The target is an AlpA family phage regulatory protein from Burkholderiales.

Target sequence: MLDLKDALLRIDVVKQATGLSRATIYRRMKTNDFPAPCRLSARCSRWPAESIRNWIQAQRSLAESV

Starting nanobody, numbered sequentially along the chain: QVQLQESGGGSVQPGGSLTLSCAASGYTSSILSMGWFRQAPGKENEGVAAINRYSGATTYADSVKGRFTISRDNAKDTVYLRMNSLKPEDTAIYYCASATFNVRTGKGSIYWGQGTQVTVSS

Folding the sequences together gives this model.
């Protein structure tokens, strides 16, 4: 069975997982405030699932501890 | 790396009000959320309030709901905790915390201030 923690996520999955718009994701990448993708081509970007998971955990960690 | 500096603590009578401030410095673009925690002597550290840097969403402990308000000024990298209707049970050291994400390592970290004392007594 494939280990899905190594999966490369499409932008639509990243939007759903984070709740961010496409514009916000790319804006934050420009300022190094979001995990960088693996660029497969000029118009094809994928994000490692583990990076997105770690970002989500950091985003929510304080609220979950309250 | 992020540094946090709390201020605004002090002594107040029951029913009184205080406002705490926490200014962040350093790599503040890495901050995703900020919050307040407190620890009374002999008790566990407990979460009080948190605020998301971007959405502004807030979370409060049940014990402070309706009395405490967390807010932010992103231009100053500062969060505030307005504490109204203070009770002796609110006596504690209040710590500011920030949750960050390092894009280079792909890891999150929590940074803590040194704490500010709030004392509510007659």
């Amino acid at each position: 069975m494939l280990d899905l923690k190594d999966a490369l996520l499409r932008i639509d999955v990243v939007k759903q997982a984070t709740g961010l718009s496409r514009a916000t994701i790319y804006r934050r990448m420009k300022t190094n405030d979001f995990p960088a993708p693996c660029r497969l081509s000029a118009r094809c970007s994928r994000w490692p699932a583990e990076s997105i998971r770690n970002w989500i955990q950091a985003q929510r960690s304080l609220a979950e501890s309250v | 790396q992020v540094q946090l500096q709390e201020s605004g603590g002090g002594s107040v009578q029951p029913g009184g009000s205080l406002t705490l401030s926490c200014a962040a410095s350093g790599y503040t673009s890495s901050i995703l959320s900020m919050g307040w925690f407190r620890q009374a002597p002999g008790k566990e550290n407990e979460g009080v309030a948190a605020i998301n840097r971007y959405s502004g969403a807030t979370t409060y402990a049940d014990s402070v709901k309706g009395r405490f308000t967390i807010s932010r000024d992103n231009a100053k990298d500062t969060v505030y905790l307005r504490m109204n209707s203070l009770k002796p049970e609110d006596t504690a050291i209040y710590y500011c915390a920030s949750a960050t994400f390092n894009v280079r390592t792909g890891k999150g970290s929590i940074y803590w201030g040194q704490g500010t004392q709030v004392t509510v007594s007659s």

All structures and outcomes here are computed predictions, and none has been tested by experiment.

## Position 52

Is the binder's Asn52 to Asp variant a gain, a loss, or neutral for binding?

A predicted gain. In CDR2, Asn52 only grazes target Gln59, whereas Asp forms a hydrogen bond with it. A carboxylate is a strong acceptor, which plausibly suits the glutamine amide. This variant becomes the baseline.

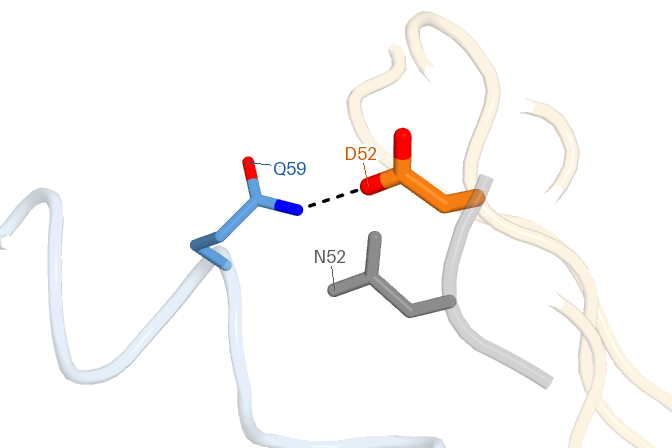
Asn52 to Asp beside target Gln59, with the old side chain gray, the new one orange and the target blue. Here and below, any dashes link polar atoms that lie close in one sampled model; the text counts only contacts that most of the models share.

## Position 35

Say we engineer Gly35 to Val into the binder. Gain, loss, or no real change?

A large predicted loss. Gly35 of CDR1 lies just within reach of target Leu62, and with Val the binder has no reliable placement. There may be no room here for a branched side chain. Gly stays.

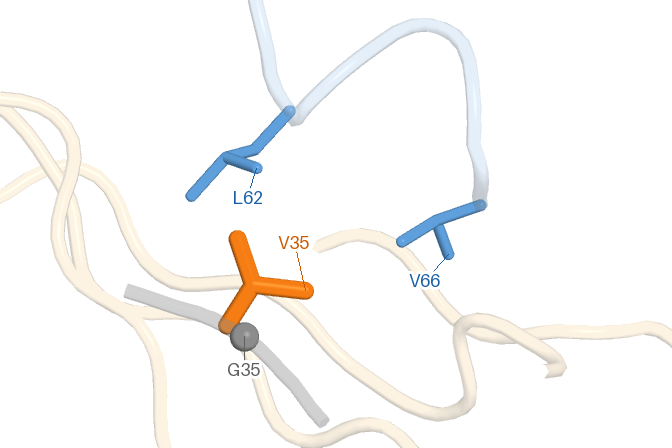
Gly35 to Val, with target Leu62 and Val66.

## Positions 33 and 54

Does binding get worse or better with Ser33 to Tyr and Tyr54 to Glu?

Much worse, the prediction says. In the baseline, Ser33 of CDR1 brushes target Gln59 and Leu62, and Tyr54 of CDR2 rests against target Arg28. The variant yields no trustworthy complex. Crowding at position 33 is possible, but the two effects cannot be separated, and neither substitution is kept.

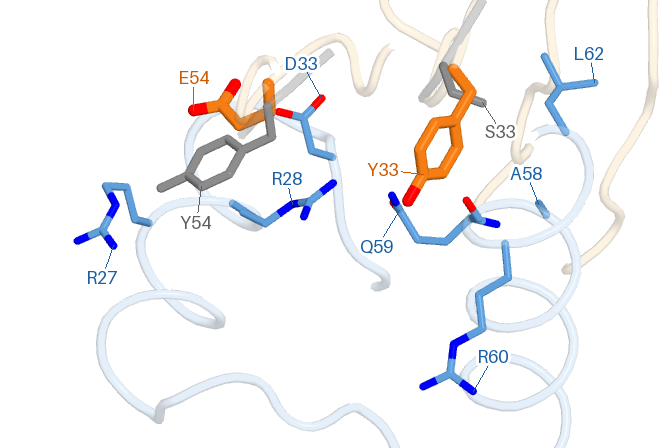
Ser33 to Tyr and Tyr54 to Glu laid onto the baseline pose, with target Arg28, Gln59 and Leu62.

## Position 54

Does Tyr54 to Asn improve recognition of the target?

No; predicted recognition is about the same. The binder's new Asn lies against target Arg28 as Tyr did, suggesting that this contact does not require an aromatic ring. The baseline keeps Tyr.

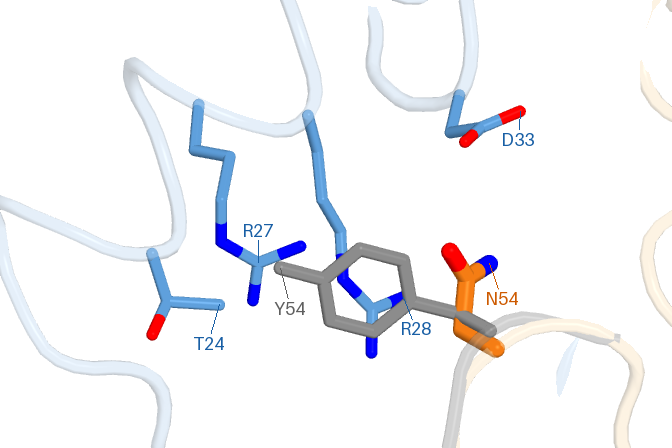
Tyr54 to Asn, with target Thr24, Arg27, Arg28 and Asp33.

## Position 101

How would you label Phe101 to Ile: gain, loss, or neutral?

A large loss in modelled binding. Phe101 of CDR3 nestles against target Pro35, Asn54, Trp55 and Ala58, while Ile leaves the binding arrangement uncertain. Both are hydrophobic, so this patch probably needs the reach and flat face of the ring. Phe stays.

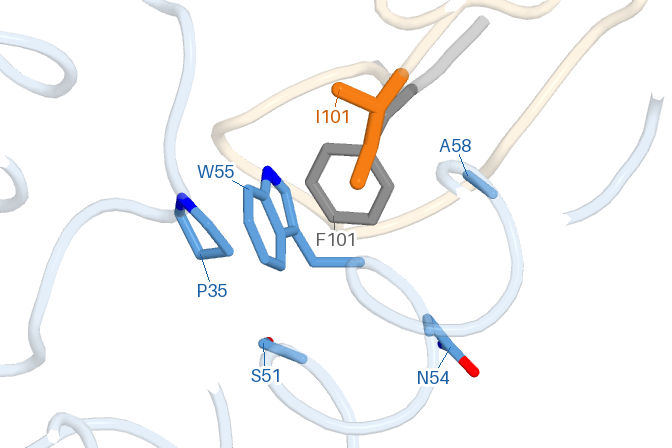
Phe101 to Ile, with target Pro35, Asn54, Trp55 and Ala58.

## Positions 50, 54 and 108

Suppose we introduce Ala50 to Gly, Tyr54 to His and Gly108 to Phe. Gain, loss, or no real change?

A large computed loss, with no dependable pose. In the baseline, Ala50 of CDR2 meets target Leu62, binder Tyr54 meets target Arg28, and Gly108 of CDR3 skims target Ala58. Removing a methyl group at 50 or adding a ring at 108 could spoil the fit, though no single cause is isolated. All three are dropped.

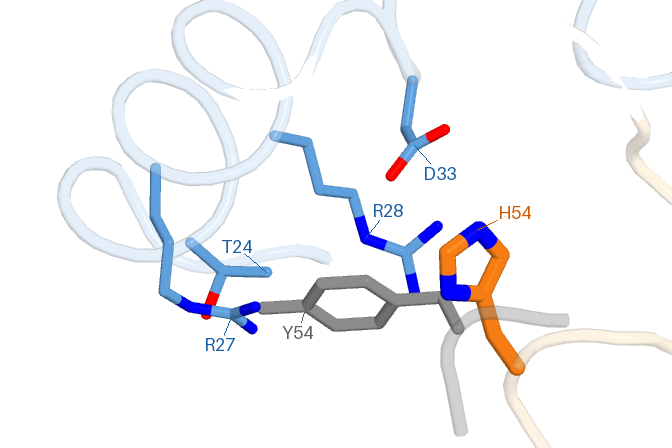
Tyr54 to His, with target Arg27, Arg28 and Asp33.

## Position 100

Can you tell whether binding gets worse or better with Thr100 to Met?

Most likely neither, by prediction. Either side chain at this CDR3 position makes only glancing contact with target Ala58, so the longer Met apparently finds nothing more to hold. The baseline is unchanged.

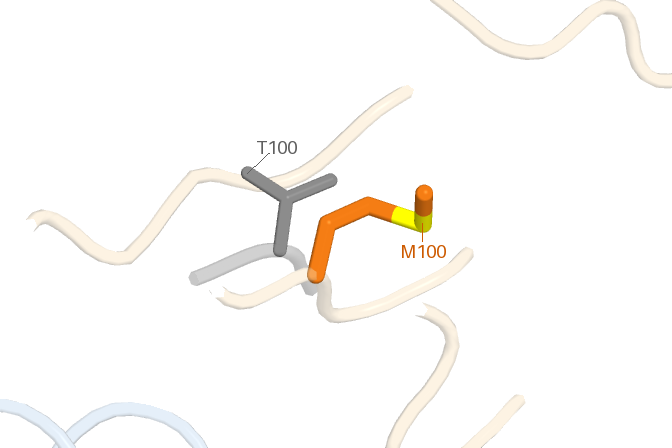
Thr100 to Met, with no target residue close enough to draw.

## Positions 32, 50 and 54

Do Leu32 to Thr, Ala50 to Ile and Tyr54 to Trp confer better recognition?

No, predicted recognition worsens sharply, and no credible complex emerges. Leu32 of CDR1 had covered target Trp55, Ala58 and Gln59, which a shorter, polar Thr may do poorly. The other substitutions add bulk where the binder meets target Leu62 and Arg28, so the blame may be shared. None is kept.

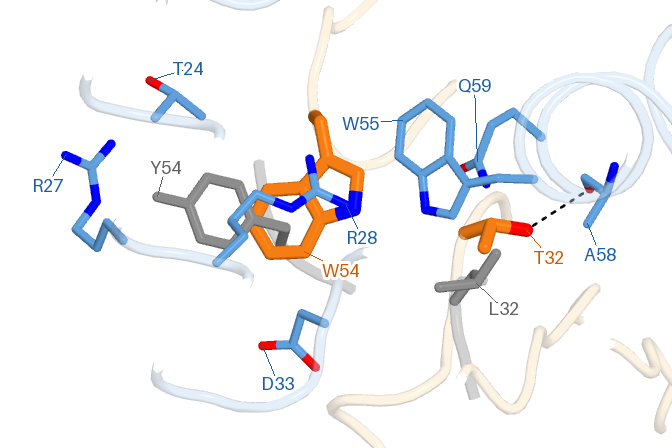
Leu32 to Thr and Tyr54 to Trp, with target Arg28, Trp55, Ala58 and Gln59.

## Position 106

Does Gly106 to Asp count as a gain, a loss, or neutral?

A large predicted loss. This CDR3 residue keeps its backbone hydrogen bond to target Asn54, and Asp also touches and hydrogen-bonds to target Ser51. Binder Tyr27 and Ser29 gain hydrogen bonds to the target's Asn32 backbone and Asp33, respectively.

However, binder Ala97 loses contact with target Leu62, and binder Arg53 approaches the similarly positive target Arg28. These costs, or the added negative charge itself, may outweigh the new bonds. The baseline stands.

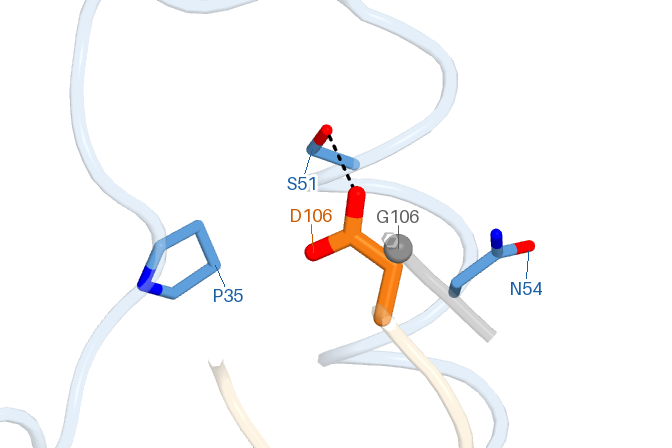
Gly106 to Asp, with target Pro35, Ser51 and Asn54.

## Positions 35, 50 and 98

Say we combine Gly35 to Ile, Ala50 to Trp and Ser98 to Ala. Gain, loss, or no real change?

A large loss is predicted, and the binder cannot be placed with confidence. All three original residues border target Leu62, with Ala50 firmly against it and Gly35 and CDR3's Ser98 at the margin. Two much larger side chains could fill the space that leucine needs. The variant is set aside.

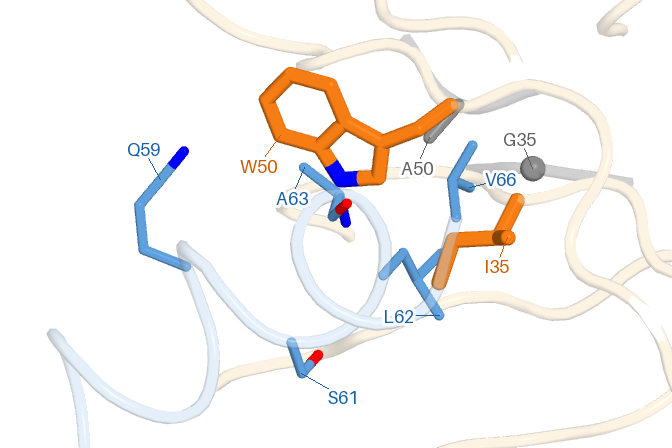
Ala50 to Trp and Gly35 to Ile laid onto the baseline pose, with target Leu62, Ala63 and Val66.

## Positions 99 and 101

Is binding worse or better with Ala99 to Arg and Phe101 to Glu?

It is expected to be far worse, with no convincing pose. Ala99 of CDR3 had sat against target Leu62, and binder Phe101 against the patch around target Trp55. Burying charges on these largely nonpolar surfaces is probably costly, although each substitution's share is unknown. Neither is retained.

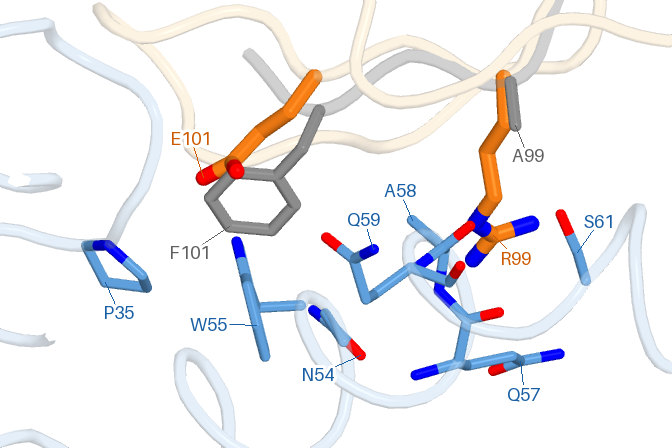
Ala99 to Arg and Phe101 to Glu laid onto the baseline pose, with target Pro35, Trp55, Ala58 and Ser61.

## Positions 54, 101 and 110

Is recognition improved by Tyr54 to His, Phe101 to His and Ile110 to Leu?

No, modelled recognition falls steeply and the pose becomes unreliable. Binder Tyr54 had contacted target Arg28, binder Phe101 the target's Trp55 patch, and CDR3's Ile110 target Leu62. A smaller, more polar ring at 101 is a reasonable suspect, given the result with Ile there, but is not tested alone. The baseline holds.

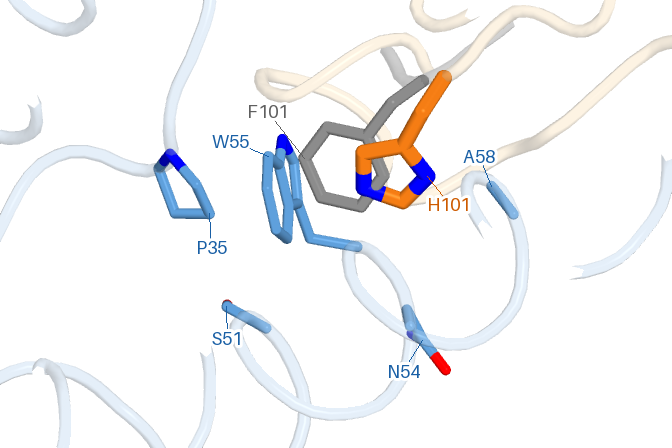
Phe101 to His, with target Pro35, Asn54, Trp55 and Ala58.

## Positions 29 and 54

Which label fits Ser29 to His with Tyr54 to Gln: gain, loss, or neutral?

A gain in predicted binding. Binder Gln54 preserves the contact with target Arg28 and adds a hydrogen bond to target Asp33, a natural partner for its amide. In CDR1, His29 lightly touches target Asn32 and Asp33, where Ser brushed only Asp33. The new bond is a plausible explanation, though His may contribute. Both enter the baseline.

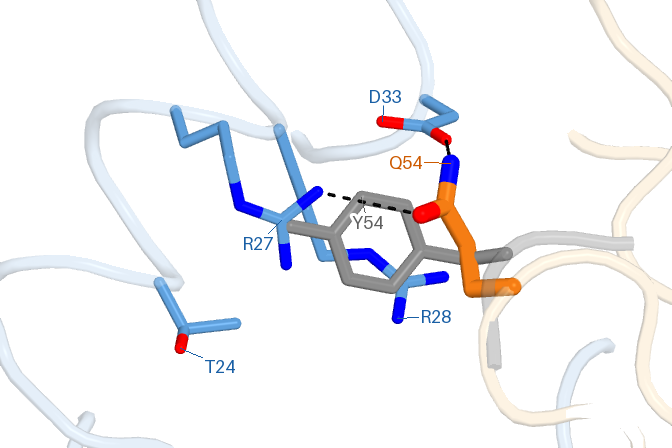
Tyr54 to Gln, with target Arg27, Arg28 and Asp33.

## Position 106 again

Say we put Gly106 to Asn into the binder. Gain, loss, or no real change?

No real change is predicted. Asn retains the backbone bond to target Asn54 and adds packing and a hydrogen bond with target Ser51. Binder Val103 gains contact with target Phe34, but binder Gln54 loses its bond to target Asp33, so the changes may cancel. Since Asn is tolerated, Asp's earlier penalty probably reflects charge more than size. The baseline keeps Gly.

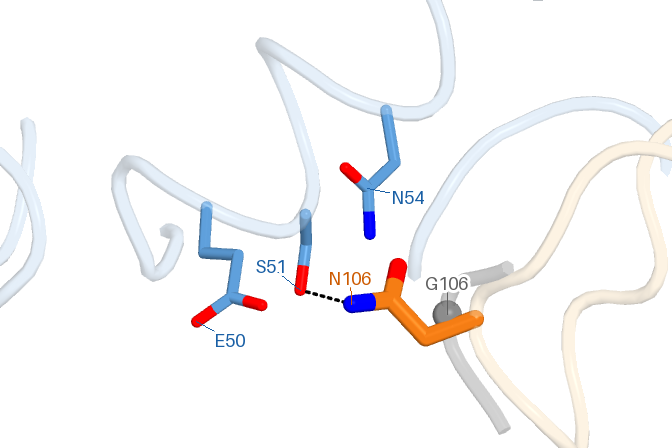
Gly106 to Asn, with target Glu50, Ser51 and Asn54.

## Positions 32, 103 and 106

Would binding get worse or better with Leu32 to Gly, Val103 to Thr and Gly106 to Leu?

Much worse in the prediction, which offers no secure placement. Gly removes the side chain that lay across target Trp55, Ala58 and Gln59. Thr alters CDR3's contact with target Asn32, and Leu adds nonpolar bulk where the binder's backbone bonded to target Asn54. Any of these could matter, and none carries forward.

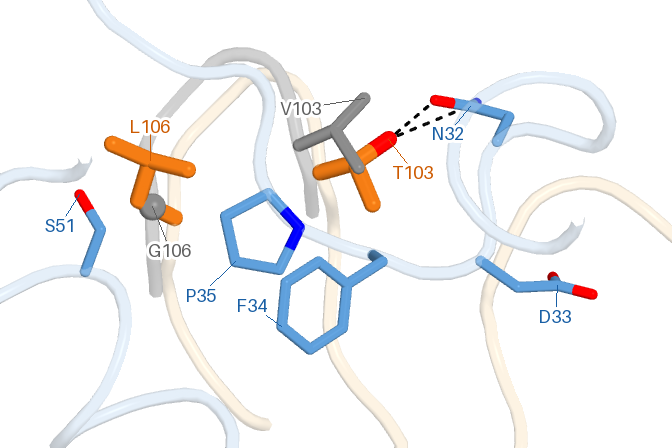
Val103 to Thr and Gly106 to Leu, with target Asn32, Phe34, Pro35 and Ser51.

## Positions 98, 99 and 106

Do Ser98 to Asp, Ala99 to Ser and Gly106 to Asn improve recognition?

Yes, predicted recognition improves. Binder Ser99 stays against target Leu62 and adds hydrogen bonds to target Ser61 and the backbone of target Ala58. Binder Asn106 again bonds to target Ser51 and Asn54, while Asp98, like Ser before it, hardly reaches target Leu62. In CDR1, Ser30 now settles against target Asp33, hydrogen-bonding to it and to the target's Asn32 backbone.

Asn106 alone was neutral, so the gain seems to need at least one of its companions. Ser99, which adds a hydroxyl with little bulk, is the likelier contributor. All three join the baseline.

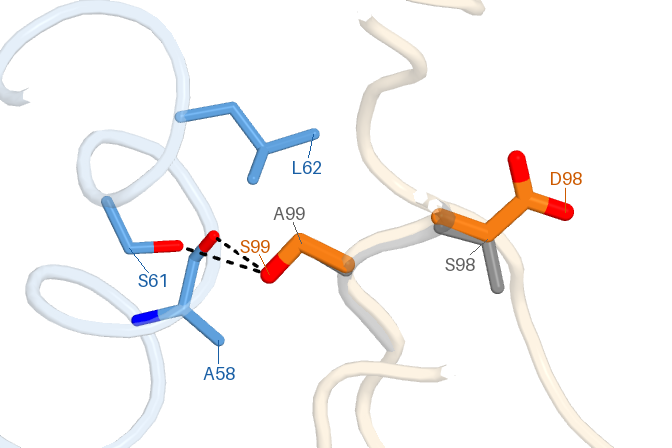
Ala99 to Ser and Ser98 to Asp, with target Ala58, Ser61 and Leu62.

## Positions 30 and 52

Is Ser30 to His with Asp52 to Tyr a gain, a loss, or neutral?

A predicted loss. His30 gives up serine's hydrogen bonds to target Asn32 and Asp33, keeping only a faint touch on Asn32. Tyr52 trades the hydrogen bond to target Gln59 for packing against target Gln59 and Ala63. Binder Phe101 also gains contact with target Ala58, but the extra packing apparently cannot replace the polar bonds. Both substitutions are dropped.

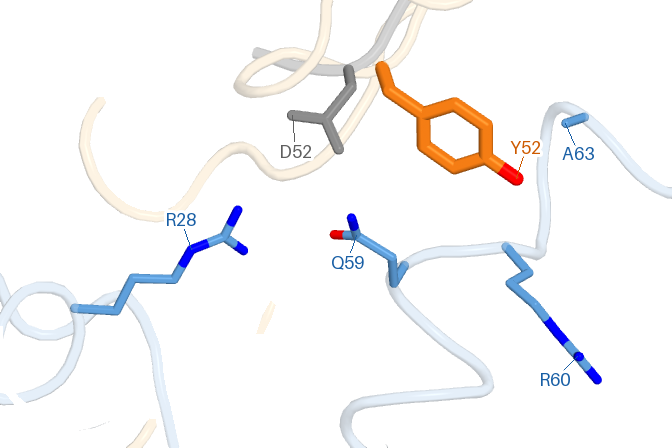
Asp52 to Tyr, with target Arg28, Gln59, Arg60 and Ala63.

## Position 102

Suppose the binder carries Asn102 to Asp. Gain, loss, or no real change?

A large loss in computed binding. Neither residue at this CDR3 position keeps a consistent contact with the target, yet the binder shifts its pose. Direct contacts do not explain the result. Asn stays.

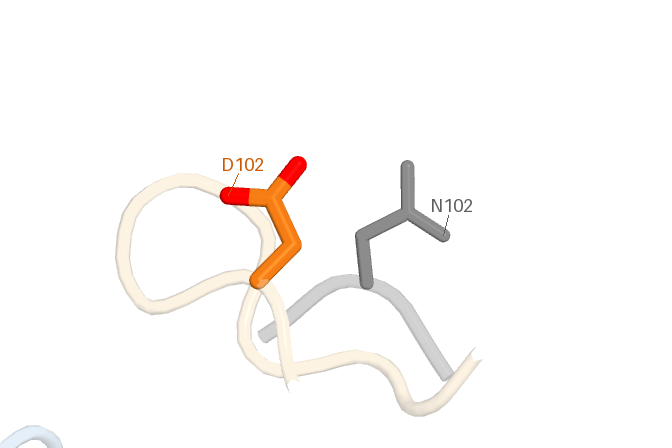
Asn102 to Asp, with no target residue near enough to show.

## The resulting design

The best design overall is: QVQLQESGGGSVQPGGSLTLSCAASGYTHSILSMGWFRQAPGKENEGVAAIDRQSGATTYADSVKGRFTISRDNAKDTVYLRMNSLKPEDTAIYYCADSTFNVRTNKGSIYWGQGTQVTVSS

It carries Ser29 to His, Asn52 to Asp, Tyr54 to Gln, Ser98 to Asp, Ala99 to Ser and Gly106 to Asn. Its predicted binding is far better than that of the starting nanobody, with moderate confidence in the modelled interface.

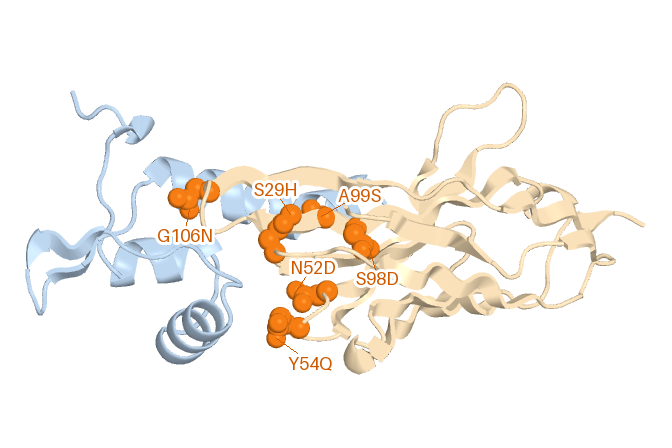
The whole final complex, with the target pale blue, the binder pale orange and side chains that differ from the start as orange spheres.

## What the target wants

The predictions favor a close fit around target Leu62, supplied by binder Phe37, Ala50, Ala97, Ser99 and Ile110, with Gly at nearby position 35. Against the target's Trp55 patch, they favor hydrophobic Leu32 and aromatic Phe101. Binder Thr59 and Val103 extend the interface to target Val66 and Asn32, respectively.

Around this core they favor hydrogen-bonding side chains: Asp52 for target Gln59, Ser30 and Gln54 for target Asp33, and Ser99 for target Ala58 and Ser61. Asn106 is accommodated beside target Ser51. Of these, only Asp52 is shown to help on its own.

The predictions argue against Val at binder position 35, Ile at 101, and Asp at 102 or 106. Combined substitutions also suggest, less certainly, that a design should avoid adding bulk around target Leu62, shrinking binder Leu32, or exchanging the hydrogen bonds at binder positions 30 and 52 for larger rings.